Mutating a minibinder against a Streptomyces hotdog domain protein

The target is an A-factor biosynthesis hotdog domain-containing protein from Streptomyces, possibly a single domain of it.

Target sequence: MQKTVERPLSPQLCHRVRGEDTFPVEWRPLDGRERFGVRAAWPSDHPFFAPLGRGEERCHDPLLVVETLRQSTMALLHAAHGMPLTRHILLSEISLSCDPAGLAVAGEDADIEVRFTELLSRGGELTRMRVEWTVRRAARVVATGGADARFAGPGAYRRLRGGHVEPGVVRPGPDAPRVPAARTGRVRAEDVLLAPGDREDTWELVVDTGHPTLFQRPNDHIPGMLFLEAARQAAAAAVWPRPFVPAELRIAFDRYAEFHGGPCLLRAEPGSTAGSVRVTGHQDGEPLFSCALRSG

Starting binder sequence: MSNFKVDEQDFYNYLKFLKDKGLSFDAEKFVDHFGVSSMSKEDKLDFLLYFQELLDLPDFKNLVEVTDEDIDRLKKVIFR

Co-folded model of the target and the binder:
Amino acid sequence: MQKTVERPLSPQLCHRVRGEDTFPVEWRPLDGRERFGVRAAWPSDHPFFAPLGRGEERCHDPLLVVETLRQSTMALLHAAHGMPLTRHILLSEISLSCDPAGLAVAGEDADIEVRFTELLSRGGELTRMRVEWTVRRAARVVATGGADARFAGPGAYRRLRGGHVEPGVVRPGPDAPRVPAARTGRVRAEDVLLAPGDREDTWELVVDTGHPTLFQRPNDHIPGMLFLEAARQAAAAAVWPRPFVPAELRIAFDRYAEFHGGPCLLRAEPGSTAGSVRVTGHQDGEPLFSCALRSG
Amino acid sequence: MSNFKVDEQDFYNYLKFLKDKGLSFDAEKFVDHFGVSSMSKEDKLDFLLYFQELLDLPDFKNLVEVTDEDIDRLKKVIFR
Repeated sequence: MQKTVERPLSPQLCHRVRGEDTFPVEWRPLDGRERFGVRAAWPSDHPFFAPLGRGEERCHDPLLVVETLRQSTMALLHAAHGMPLTRHILLSEISLSCDPAGLAVAGEDADIEVRFTELLSRGGELTRMRVEWTVRRAARVVATGGADARFAGPGAYRRLRGGHVEPGVVRPGPDAPRVPAARTGRVRAEDVLLAPGDREDTWELVVDTGHPTLFQRPNDHIPGMLFLEAARQAAAAAVWPRPFVPAELRIAFDRYAEFHGGPCLLRAEPGSTAGSVRVTGHQDGEPLFSCALRSG
Repeated sequence: MSNFKVDEQDFYNYLKFLKDKGLSFDAEKFVDHFGVSSMSKEDKLDFLLYFQELLDLPDFKNLVEVTDEDIDRLKKVIFR
């Protein structure tokens, strides 16, 4: 019987600068080269990924779970499959379904099963993946999800971006309007990504490239996780004053938003099922993302 | 979703043909030659990415030049 050996993970493998923003701590192979275990530790005091709710019903933010799963997957591609750090990851879709009660702040570490259901290579380089996640705490399944992504080397990436690969710098003015934090489910004004739009349930995206969590390092485009957060805030604002805990979400990315383009505009509307919200984003009339969310 | 059937040699042969004939890259003729319009959205993206990976290989650098403007046009033609 082969003994499984835990292997540490570093912020670099998770594409993070700071350890306090890095949630996976170690990994192990499970079966073949497609299944892996990852142990993650969730902070209760992270300034951005703060718990939701109040009292004994406080739960970890489902977006902390998504970020953990994203970090875990990237780290495994590097550590277990040898993907170079210079390859760009072109995320197509992320989904999560969780039980907020299972995300209690005082619970055990997360044990994540990462299963690559598709890993494609051409010319010896990874080109595409599909992944499924099962998140357990004390052997209880608390979340499931999946993602699709493609990969490109620096030259292919630069060409696809039309040469727009230089980091952008954007700072909102001190008087720039923002939706009140309470309506977005946020506390700090600097975490609010929405300015009022032209109509009810529409918003302009507020981008601050100095945000330490959403722009931990320079970026040539608006990150997909920023769109997910903006979608969560839009959904919360659309149903306010009811609470919104994004227990189910699916986001698909259609196009990069460009710093040199016009404003990114968000719209919320009722989703296809009762209690769900659909948030879409556009820039210069072109779709950026579509996100379906449901509160738990 | 199906994988497209075009491989490295197919791209090489096409670009070599253009070079040997003194022809420049044309996005619409390229799309027609490889039947890209009939591909799924997913296959179109995979096709475009793979083609661009190959352009950085040493063997491809001496074939017909594919400029940034050519790639810009190609993206528009593929996803129109």

All structures and binding outcomes here are computed predictions, and none has been measured in an assay.

Step 1 makes D46M in helix 3 of the binder. The mutant should bind far less avidly than the starting design, which serves as the reference. D46 forms salt bridges with target R128 and R150, whereas with methionine the binder has no reliably predicted placement. An uncharged side chain cannot pair with these arginines, which suggests that the carboxylate is an anchor. The mutation is discarded.

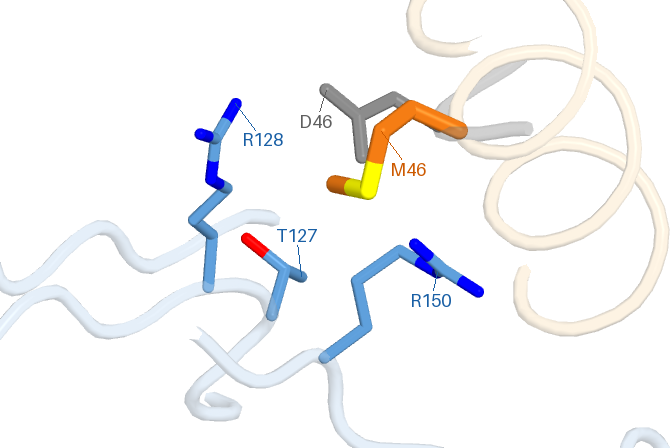
D46M beside target T127, R128 and R150, with the old side chain in gray, the new one in orange and target residues in blue. Throughout, dashed lines are the polar contacts of just the one model drawn; a bond that most other predictions lack is treated as absent in the text.

Step 2 makes the neighboring mutation L45T. Its predicted effect on target engagement is negligible. Threonine rests against target R150 as leucine does, although binder L48, L49 and Q52 lose their contacts with target L160. The smaller, more polar side chain appears to suffice, but the reference is unchanged.

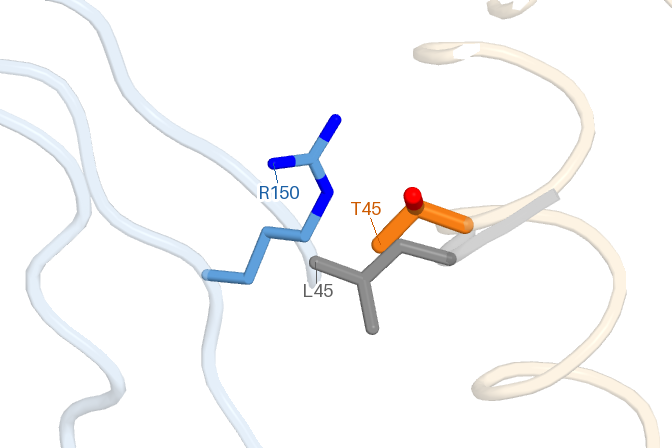
L45T beside target R150.

Step 3 makes E53A, also in helix 3. Compared with the reference, it is predicted to reduce affinity sharply. E53 forms a salt bridge with target R87, lies against A152 and hydrogen bonds to the backbone of G153. Alanine has neither the charge nor the reach for these polar interactions, which probably explains why the complex can no longer be modelled with confidence. E53 is retained.

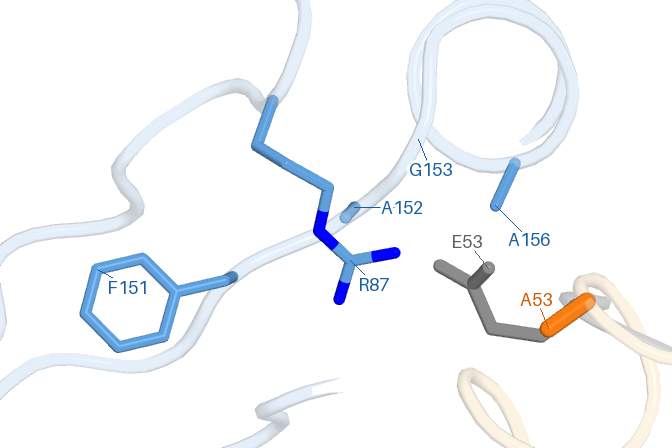
E53A with target R87, F151, A152, G153 and A156.

Step 4 makes F17N in helix 1. Once it is made, the modelled interaction is strengthened. Neither residue touches the target consistently, and binder L48, L49 and Q52 lose contact with target L160, so the contacts do not explain the gain. The F17N design becomes the reference.

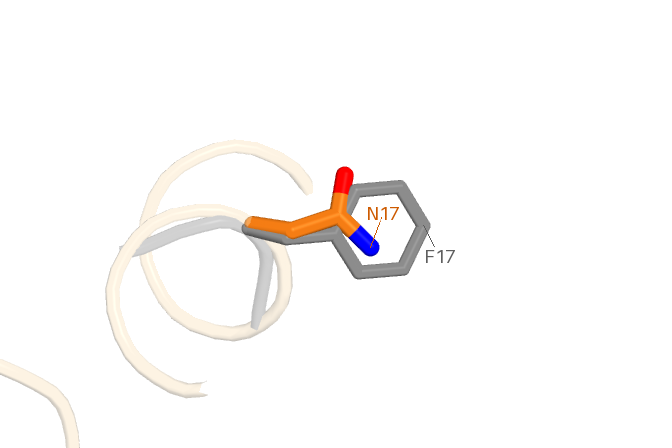
F17N, with no target residue close enough to be drawn.

Step 5 makes L48M in helix 3. The variant is expected to leave the binder about as able to bind as before. In this background, neither hydrophobic side chain keeps a steady contact with the target. A salt bridge appears between binder E42 and target R150 without a clear benefit, and L48 stays.

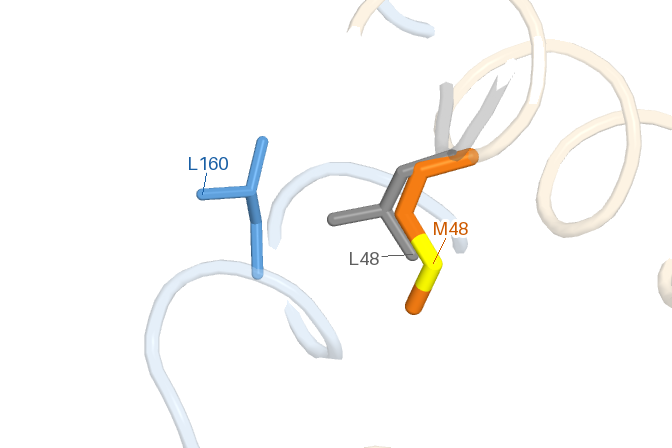
L48M near target L160.

Step 6 makes D72E in helix 5. The mutant should bind more avidly than the reference. Aspartate only grazes target G162, while glutamate, longer by a methylene group, also brushes R159. Bringing a negative charge toward that arginine may help, but no salt bridge is seen and such faint contacts leave the cause uncertain. D72E joins F17N in the reference.

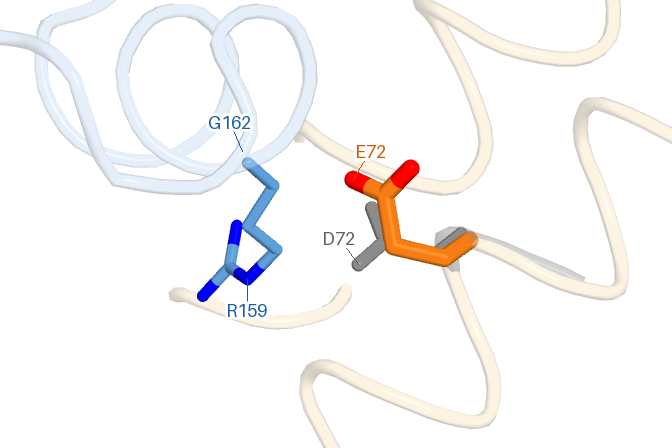
D72E with target R159 and G162.

Step 7 makes Q52L in helix 3. The predicted effect is improved engagement of the target. Q52 lies against target A156 and R159, with a backbone hydrogen bond to R159. Leucine keeps these interactions and also reaches target L160, although binder K75 loses its hydrogen bond to the R159 backbone. Alanine, leucine and the aliphatic stem of an arginine make a largely nonpolar patch on this target helix, which plausibly suits leucine better than a polar amide. The reference now carries F17N/D72E/Q52L.

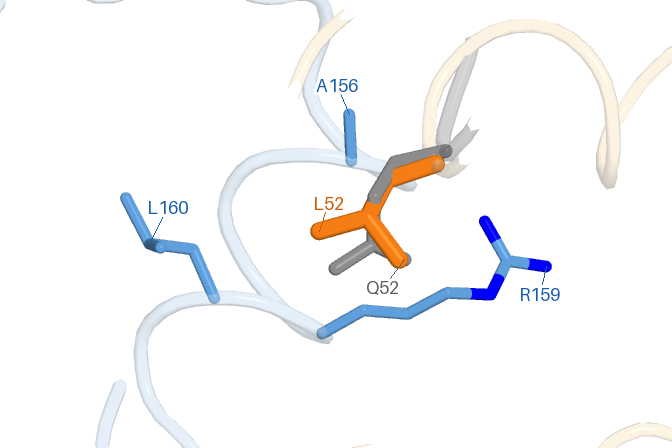
Q52L against target A156, R159 and L160.

Step 8 makes E53V. Compared with the reference, it is predicted to reduce affinity. Valine gives up the salt bridge to target R87, the hydrogen bond to G153 and the packing against A152, and only skims R122, E125, T127 and A156. Binder L49 also parts from target L90, and binder L55 from target R159, while binder K75 regains its bond to the R159 backbone. As with alanine, a short nonpolar side chain seems unable to replace the carboxylate, and the mutation is dropped.

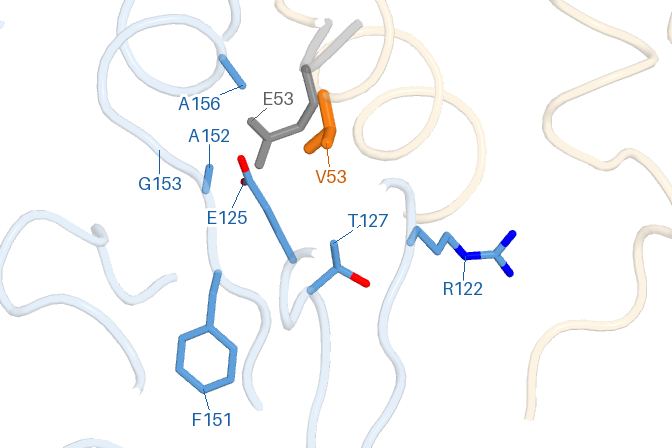
E53V with target R122, E125, T127, F151, A152, G153 and A156.

Step 9 makes N62D in helix 4. With this mutation, the modelled interaction is essentially preserved. Neither the amide nor the acid contacts the target steadily, so the added charge has no evident partner among the target's arginines. The reference keeps N62.

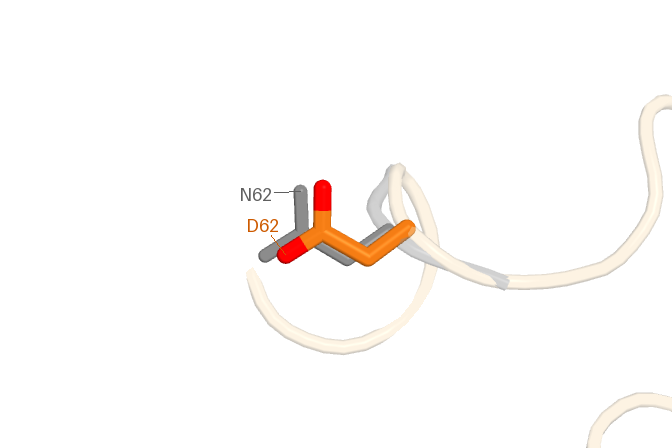
N62D, with no target residue near enough to be shown.

Step 10 makes F4Y in the binder's N-terminal loop. The variant is expected to be about equally able to bind. Phenylalanine lies against target R122, whereas tyrosine meets it only lightly, and binder L49 loses contact with target L90 and L160. These losses appear tolerable, but the added hydroxyl brings no evident advantage and F4 stays.

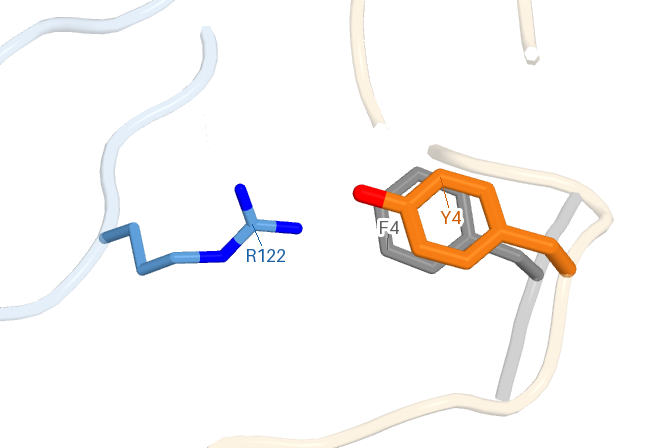
F4Y beside target R122.

Step 11 makes K61L in helix 4. The mutant should bind much as the reference does. Neither residue has a lasting contact with the target, which probably explains why exchanging a positive charge for a hydrophobic group matters so little. The mutation is not carried forward.

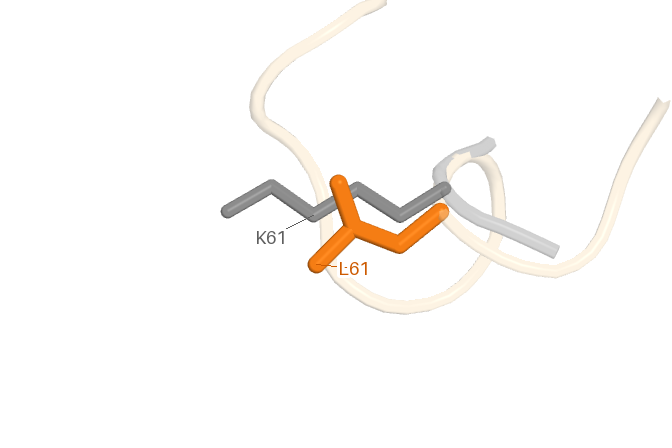
K61L, with no target residue within drawing range.

Step 12 makes Y50D in helix 3. Predicted target engagement is comparable to that of the reference. The tyrosine ring rests on target R122, and aspartate forms a salt bridge with the same residue. Arginine can partner either an aromatic ring or a carboxylate, and here one interaction seems to compensate for the other. Y50 is kept.

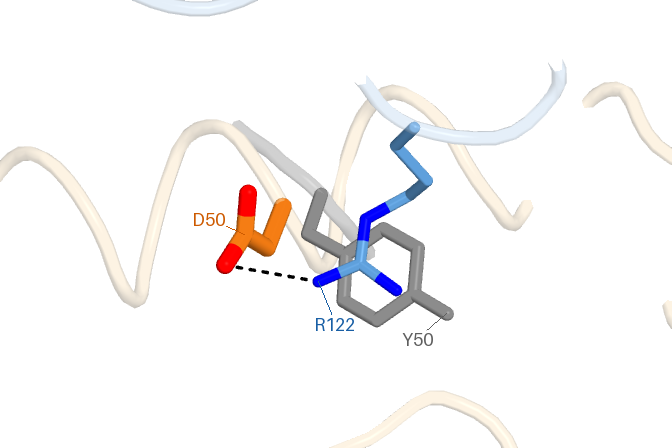
Y50D beside target R122.

Step 13 makes M1K at the binder's N terminus. It is predicted to leave affinity about the same. Methionine makes only glancing contact with target E118, while lysine gains a backbone hydrogen bond to it, and binder L49 loses contact with target L90. A bond at a presumably mobile chain end may be worth little. The reference is unchanged.

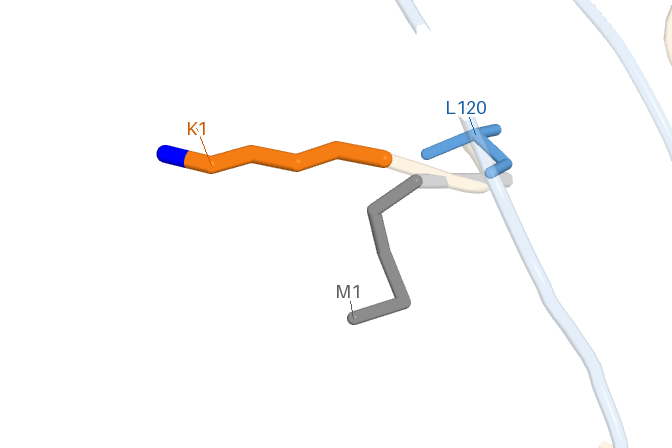
M1K near target L120.

Step 14 makes L55W in helix 3. Once it is made, the modelled interaction is undermined. Tryptophan lies against target R159 as leucine does, but binder L49 loses target L90 and the salt bridge between binder D68 and target R158 disappears. The bulky indole may shift the way helices 3 and 5 sit on the target. The mutation is discarded.

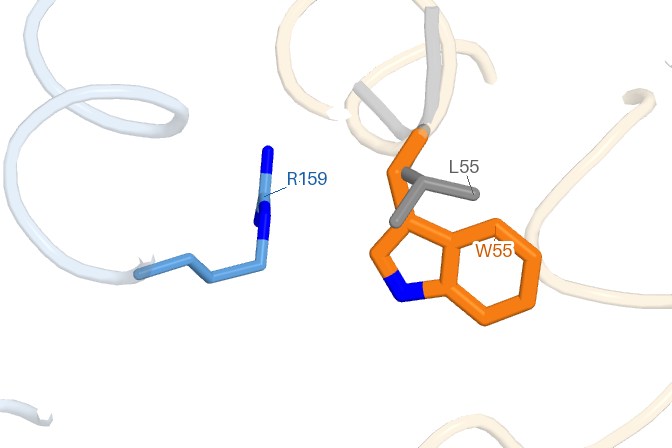
L55W against target R159.

The best design is therefore F17N/Q52L/D72E. It is predicted to bind far better than the starting design, and its interface is modelled with confidence.

Final binder sequence: MSNFKVDEQDFYNYLKNLKDKGLSFDAEKFVDHFGVSSMSKEDKLDFLLYFLELLDLPDFKNLVEVTDEDIERLKKVIFR

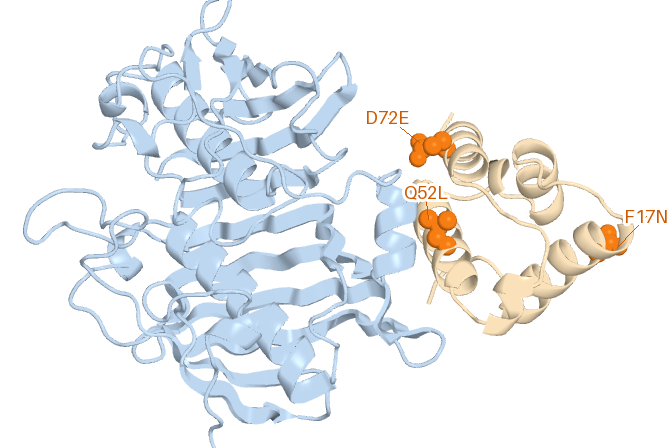
The final complex, with the target in pale blue, the binder in pale orange and the side chains that differ from the start as orange spheres.

The predictions favor a binder that meets this arginine-rich surface with well-placed acids along helix 3. The clearest needs are binder D46, paired with target R128 and R150, and binder E53, paired with target R87 and the G153 backbone. Binder E42, D56 and D68 also form salt bridges, with target R128 and R130, R159, and R158 respectively, but their importance is untested, and E42 lies near the like charge of target D148.

Alongside these charges, the predictions favor moderately sized hydrophobic side chains: binder L52 against target A156, R159 and L160, and binder L55 against R159. Binder L49 and I71 add further packing, though neither is varied. Binder position 45 accepts leucine or threonine, and position 50 tyrosine or aspartate. Asparagine at 17 and glutamate at 72 are favored for reasons that remain unclear. The changes to avoid are nonpolar replacements at 46 or 53 and the bulk of tryptophan at 55.